The target was a bacterial ribbon-helix-helix protein of the CopG family.

Target sequence: MNVSIGERWETYVEALLKTGRYGSASEIVREGLRLVEEREAKLAALRETIDAAIAEDKWHTMEEVEAQLEADLDAWEAKAAKV

Starting minibinder sequence: SNPGGPLTPEELAAGLEGDYPELLAEVVRERVAEIKAGPRPEEELARLFRALASIFADVFAAIIAQYAGDQAKDIRVSRIPLETVREFMRILAQ

All structures were computed, and every binding outcome was inferred from them rather than measured.

## Variant 1: R31H+R47T

In the starting binder, Arg31 of helix 1 formed a salt bridge with target Asp51 but lay near the like charge of target Arg47. The binder's own Arg47, in helix 2, paired with target Asp57 and met Ile54 through packing and a backbone hydrogen bond. Binding with R31H+R47T was predicted to hold, and the starting design remained the parent. His31 hydrogen-bonded to target Asp51 and rested against Ile50, while Thr47 only grazed Ile54. Relief of charge repulsion may have offset the lost salt bridges.

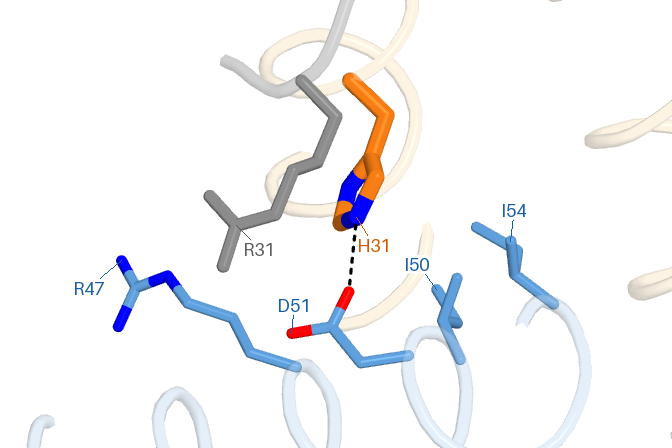
R31H, with the old side chain in gray, the new one in orange, and target Arg47, Ile50, Asp51 and Ile54 in blue. Only one of the repeated predictions is pictured each time, with dashes for its possible hydrogen bonds; the text goes by what most predictions agree on, which may be fewer bonds.

## Variant 2: D19E+D58L

Binder Asp19, in helix 1, packed against target Lys42 and formed a salt bridge with it, while Asp58, in helix 2, scarcely reached target Lys58. With D19E+D58L, predicted binding weakened. Glu19 kept the salt bridge without the packing, and Leu58 met target His60 and Val65. Binder Ile64 also lost target Leu73 and Trp76, so the losses may have outweighed the new hydrophobic contact.

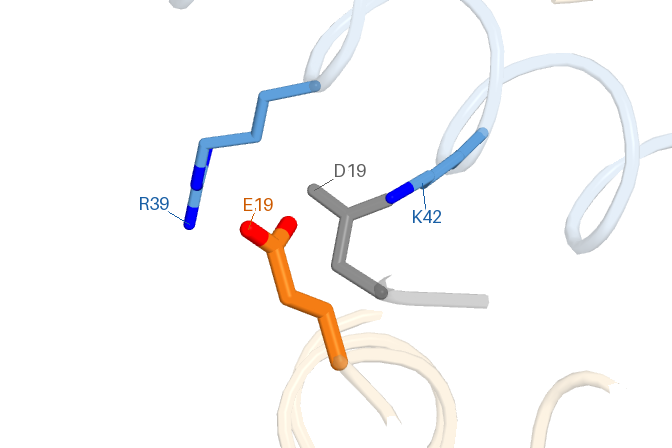
D19E beside target Arg39 and Lys42.

## Variant 3: R47Y+A68W

Binder Arg47 engaged target Ile54 and Asp57, and the loop residue Ala68 lay against target Trp76. Incorporating R47Y+A68W was predicted to reduce affinity sharply. The binder shifted, bringing Tyr47 to target Trp59, Val65 and the backbone of His60, while Trp68 found no stable partner. The original arrangement may have been unable to accommodate one or both rings.

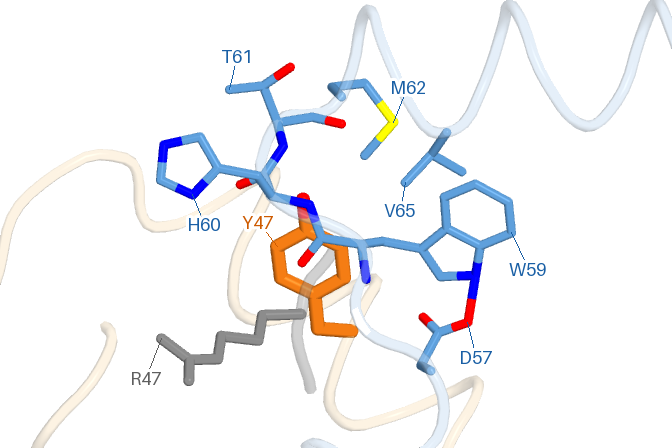
R47Y near target Asp57, Trp59, His60 and Val65, with the parent overlaid on the variant's pose.

## Variant 4: Y20S+L82V

Two binder side chains were shortened: Tyr20, which lay against target Lys42 from helix 1, and Leu82, which met target Leu73 from helix 3. The predicted outcome of Y20S+L82V was a large decline in binding. Val82 still reached Leu73, but Ser20 made only marginal contact with target Leu46, and neighbouring Asp19 stopped packing against Lys42. Removal of the aromatic ring seemed the likelier cause, although it was not tested alone.

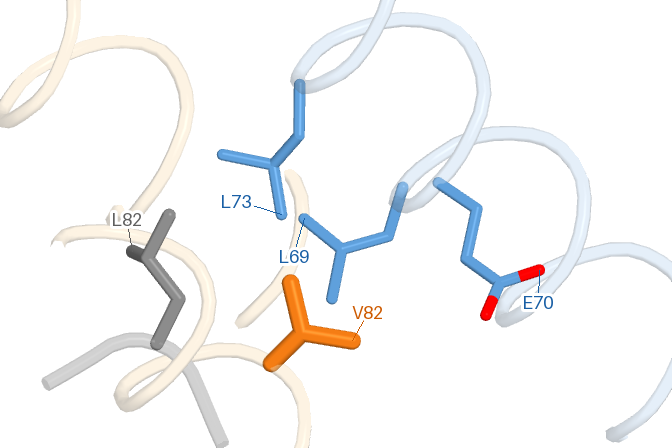
L82V near target Leu69, Glu70 and Leu73, with the parent overlaid on the variant's pose.

## Variant 5: L48R+K73D

Binder Leu48, in helix 2, rested on target Ile54, and Lys73, in helix 3, brushed target Val83. Predicted affinity for the L48R+K73D variant fell steeply. The binder could not be placed reliably, so no new contacts could be assigned. One possible cause was the cost of putting a charged arginine in hydrophobic surroundings.

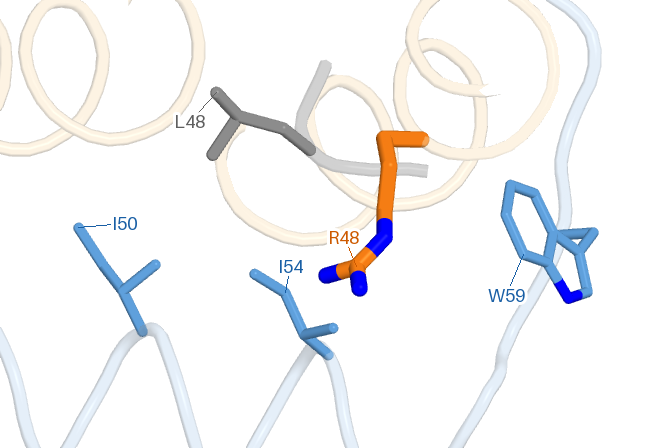
L48R with target Ile50, Ile54 and Trp59.

## Variant 6: D74L+F88V

Neither Asp74 nor Phe88, both in binder helix 3, had a consistent contact with the target. Binding with D74L+F88V was predicted to improve, and this variant became the parent. Leu74 packed against target Trp76 and Val88 against Met62, although binder Leu24, Leu48 and Ile64 gave up some packing. Aliphatic contacts toward both ends of helix 3 plausibly secured it along the target, but the contributions of the two mutations could not be separated.

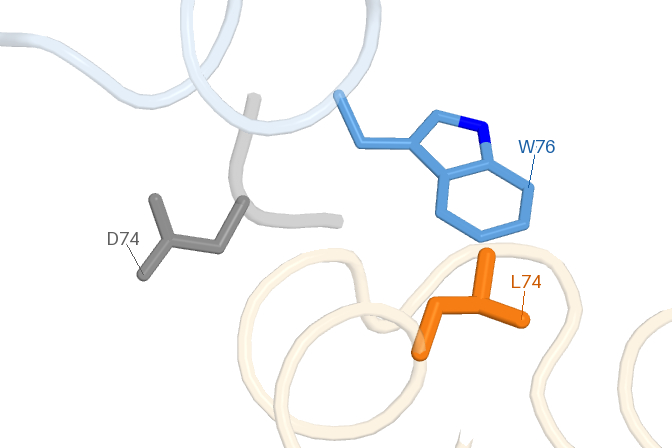
D74L beside target Trp76, with the earlier binder overlaid on the variant's pose.

## Variant 7: L23F+R79P

Binder Leu23, in helix 1, sat against target Arg39, Lys42 and Leu43, and Arg79, in helix 3, formed a salt bridge with target Glu77. With L23F+R79P, modelled binding weakened. Phe23 kept the same partners, whereas Pro79 lost the salt bridge and only skimmed target Trp76. Proline also lacks the amide hydrogen used in helical bonding, which made it the more probable cause.

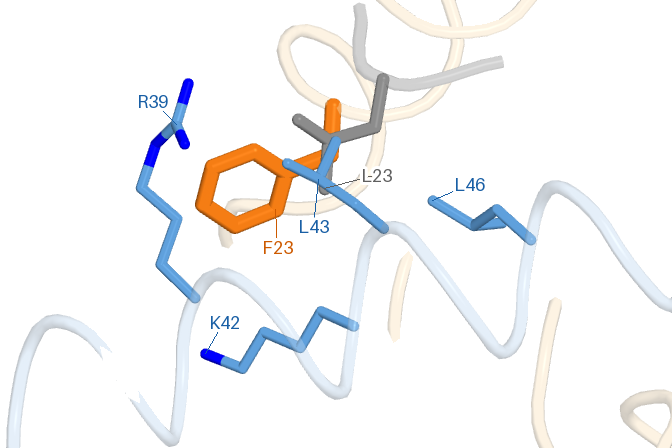
L23F among target Arg39, Lys42, Leu43 and Leu46.

## Variant 8: E26M+I55H

Binder Glu26, in helix 1, paired with target Arg39, while Ile55, in helix 2, covered target Thr49, Ile50 and Ala53. Incorporating E26M+I55H left predicted affinity essentially unaltered, and the parent was kept. Met26 lay against target Arg39 and Leu43, and His55 retained only Ile50. Binder Glu22 took over the salt bridge to Arg39, which may have cushioned the change.

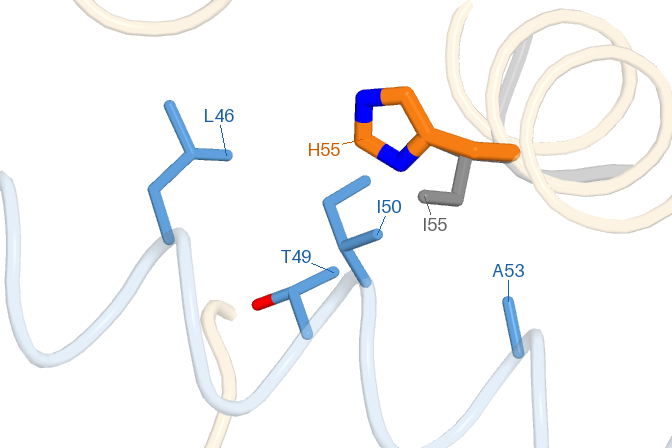
I55H with target Leu46, Thr49, Ile50 and Ala53.

## Variant 9: D19Q+E26W

Two acidic residues of binder helix 1 were replaced: Asp19, the partner of target Lys42, and Glu26, the partner of target Arg39. The computed outcome of D19Q+E26W was a decline in binding. Gln19 hydrogen-bonded to Lys42, and Trp26 hardly reached target Leu43. Poorer charge complementarity with this basic patch was a likely reason, perhaps chiefly at position 19, since Variant 8 had tolerated losing Glu26.

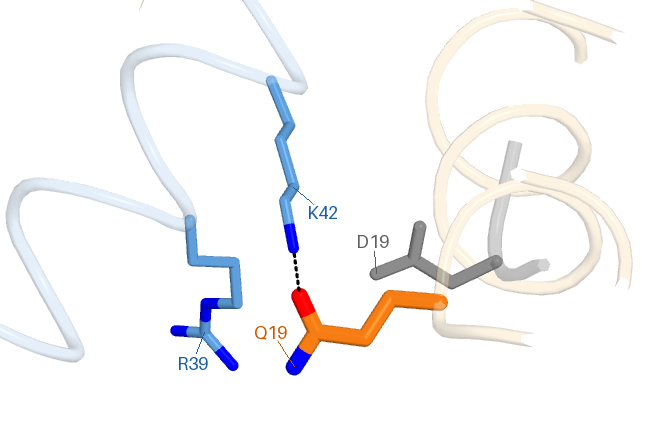
D19Q beside target Arg39 and Lys42.

## Variant 10: L12M+M89R

Binder Leu12, in helix 1, only grazed target Leu46, while Met89, in helix 3, packed against target Met62 and Glu63. Predicted affinity for the L12M+M89R variant stayed about the same, and neither mutation was carried forward. Met12 reached target Leu46 and Thr49, and Arg89 kept the old packing while adding salt bridges to Glu63 and Glu66. Binder Leu24 lost contact with Leu46, but the contacts did not otherwise explain the absence of a gain.

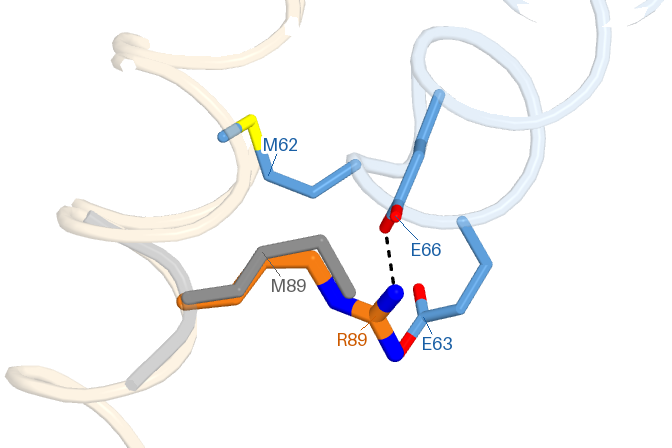
M89R with target Met62, Glu63 and Glu66.

## Variant 11: R31L+A51L

Binder Arg31 paired with target Asp51, and Ala51, in helix 2, fitted against target Ala53 and Ile54. Binding with R31L+A51L was predicted to worsen. Leu31 met target Arg47 and Ile50, and Leu51 kept the alanine's partners, but the binder moved, separating its Glu30 from target Arg47 and its Arg50 from Trp59. New contacts elsewhere apparently did not compensate. Extra bulk at position 51, the lost pairing with Asp51, or both may have driven the movement.

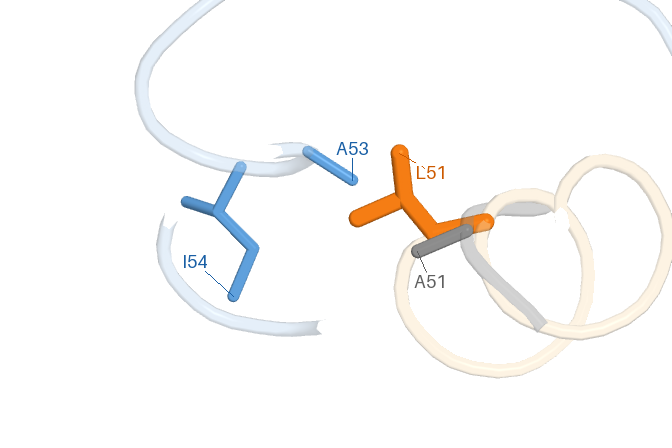
A51L near target Ala53 and Ile54, with the parent overlaid on the variant's pose.

## Variant 12: Y20D+Q71M

In the parent, Tyr20 lay across target Lys42 and Leu46, and Gln71, in helix 3, contacted target Lys79. With Y20D+Q71M, predicted binding weakened greatly, and no reliable arrangement of the complex emerged. Together with Variant 4, this suggested that a small polar residue could not replace the packing surface of Tyr20, although a second mutation was present each time.

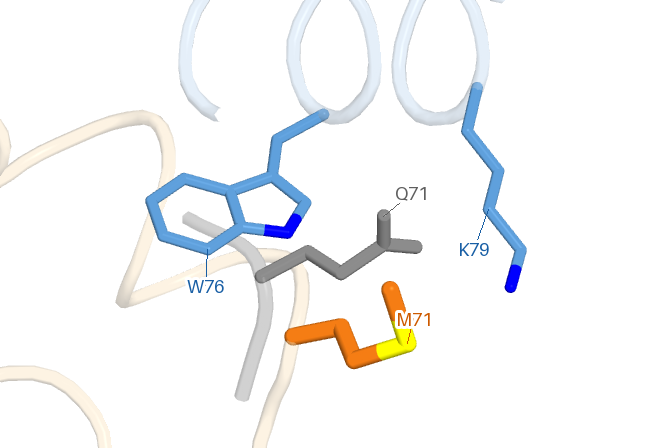
Q71M near target Trp76 and Lys79, with the variant overlaid on the parent's pose.

## Variant 13: D19T+R50I

Binder Asp19 paired with target Lys42, and Arg50, in helix 2, lay against target Trp59. Incorporating D19T+R50I was predicted to reduce affinity. Thr19 offered Lys42 only a hydrogen bond, while Ile50 kept target Trp59 and added Met62. Glutamate, glutamine and threonine at position 19 had each accompanied a decline, suggesting that both the charge and the length of aspartate mattered, though none was tested alone.

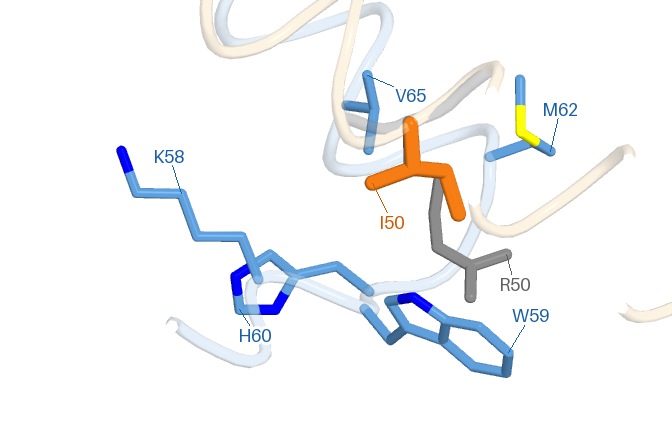
R50I near target Trp59, His60 and Met62, with the parent overlaid on the variant's pose.

## Variant 14: A53G+F60Y

Binder helix 2 was changed at Ala53, which touched target His60, Thr61 and Met62, and at Phe60, which touched target Leu69 and Trp76. The predicted outcome of A53G+F60Y was no appreciable change in binding, so the parent stood. Tyr60 preserved the ring's packing and added a hydrogen bond to target Asp72, whereas Gly53 made only glancing contacts. A gain at one site may have cancelled a loss at the other.

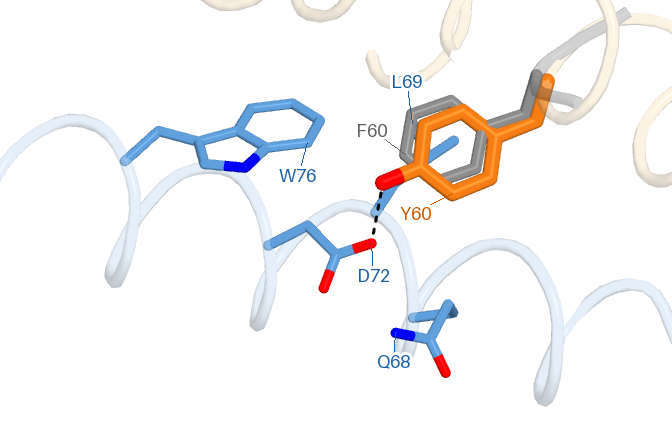
F60Y among target Gln68, Leu69, Asp72 and Trp76.

## Variant 15: I75M+V85L

In binder helix 3, Ile75 contacted target Leu73, Trp76 and Glu77, and Val85 contacted target Met62. Predicted affinity for the I75M+V85L variant remained much the same, and it was not adopted. Met75 lay against target Ala80 instead, and Leu85 had no persistent partner. Binder Leu24 regained target Ile50, but the contacts gave no clear account of this tolerance.

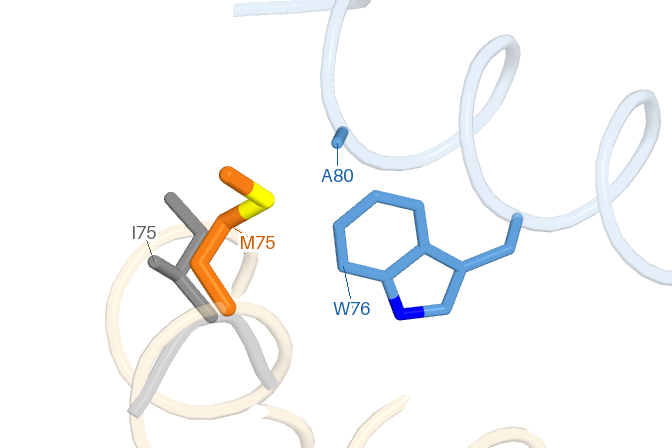
I75M near target Trp76 and Ala80, with the parent overlaid on the variant's pose.

## Variant 16: L7W+R47Y

Leu7, in the binder's N-terminal loop, packed against target Ala45 and Leu46 and made a backbone hydrogen bond to Thr49. Binder Arg47 only brushed target Ile54 in this parent. Binding with L7W+R47Y was predicted to worsen. Tyr47 remained peripheral, while Trp7 kept the leucine's contacts and extended to target Lys42. Binder Asp19 and Tyr20 lost packing against Lys42 and Leu46, respectively, so the indole may have crowded them.

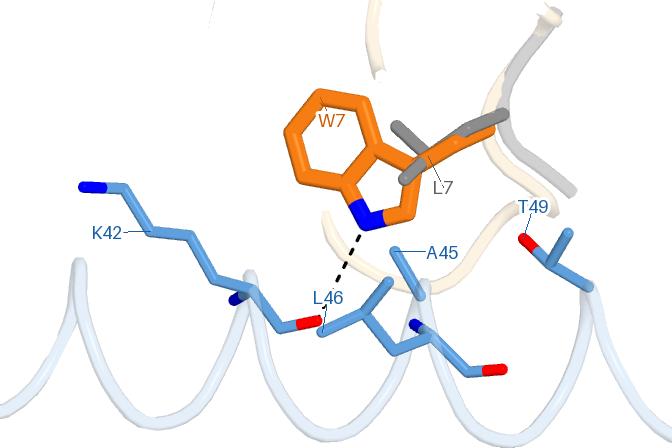
L7W with target Lys42, Ala45, Leu46 and Thr49.

## Variant 17: L12F+F60H

Binder Leu12 scarcely reached target Leu46, and Phe60 rested on target Leu69 and Trp76. With L12F+F60H, predicted binding improved, and this variant became the parent. Phe12 packed against target Leu46 and Thr49, while binder His60 kept the former ring's partners and hydrogen-bonded to Asp72. Fuller packing and a polar ring beside the carboxylate plausibly helped. However, Met12 and Tyr60 had made similar contacts without a net gain, so the difference may have lain in side-chain shape or in the mutations that accompanied them.

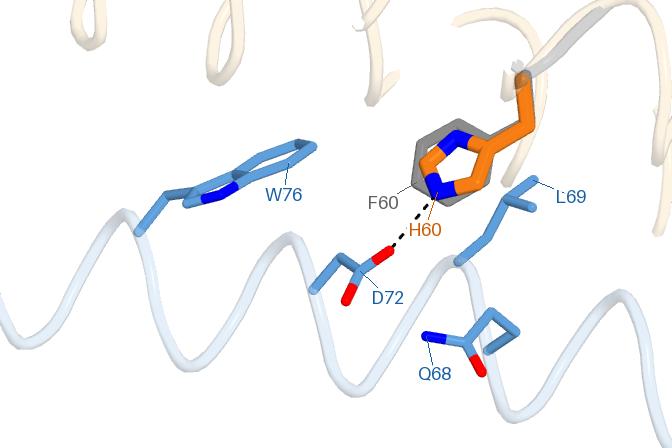
F60H among target Gln68, Leu69, Asp72 and Trp76.

## Variant 18: F49V+S54D

In binder helix 2, Phe49 packed against target Met62, and Ser54 lightly touched target Lys58 and His60. Incorporating F49V+S54D was predicted to reduce affinity. Val49 still met Met62, and Asp54 hydrogen-bonded to target His60 and the backbone of Lys58, so the contacts alone did not explain the decline. Lost hydrophobic bulk or the cost of desolvating a carboxylate may have contributed.

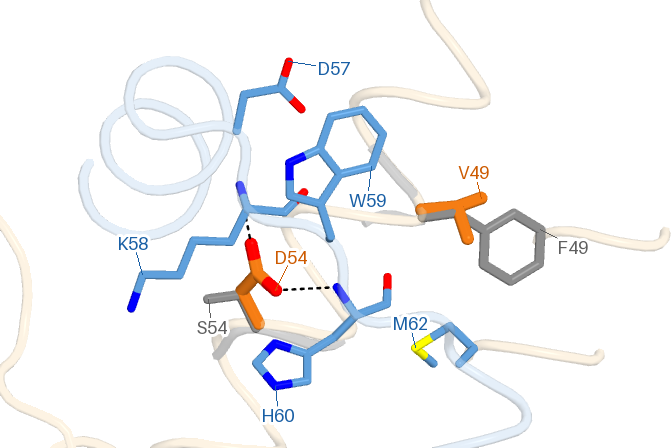
F49V+S54D with target Asp57, Lys58, Trp59, His60 and Met62.

## The best design and the target's preferences

Variant 17, carrying L12F+F60H+D74L+F88V relative to the start, ranked highest. Its interface was modelled with confidence, and its predicted binding was far better than that of the starting design.

Final sequence: SNPGGPLTPEEFAAGLEGDYPELLAEVVRERVAEIKAGPRPEEELARLFRALASIFADVHAAIIAQYAGDQAKLIRVSRIPLETVREVMRILAQ

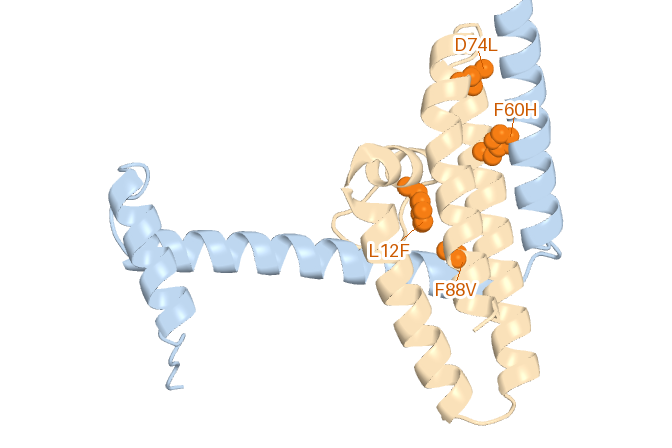
The final complex, with the target in pale blue, the binder in pale orange and the side chains that differ from the start as orange spheres.

Along the target helix from Arg39 to Ile54, the predictions favored hydrophobic packing bordered by complementary charges. Binder Leu7, Phe12, Tyr20, Leu23, Ala51, Leu52 and Ile55 supplied much of the packing, while Asp19, Glu26, Glu30 and Arg31 paired with target Lys42, Arg39, Arg47 and Asp51, respectively. The most consistent preferences were for aspartate at binder position 19 and a large aromatic side chain at 20.

Farther along the target, the predictions favored nonpolar cover for Met62, from binder Phe49, Val88 and Met89, and for Trp76, from binder Ile64 and Leu74. A ring able to hydrogen-bond suited binder position 60, beside target Leu69 and Asp72, and binder Arg79 and Arg86 matched the target's nearby glutamates.

Because mutations came in pairs, preferences at single positions remained inferences. With that limit, the predictions favored avoiding small polar residues at binder position 20, replacements of Asp19, charge at 48, proline within helix 3, and added bulk at 7, 51 or 68. Extra polar contacts did not by themselves ensure better predicted binding.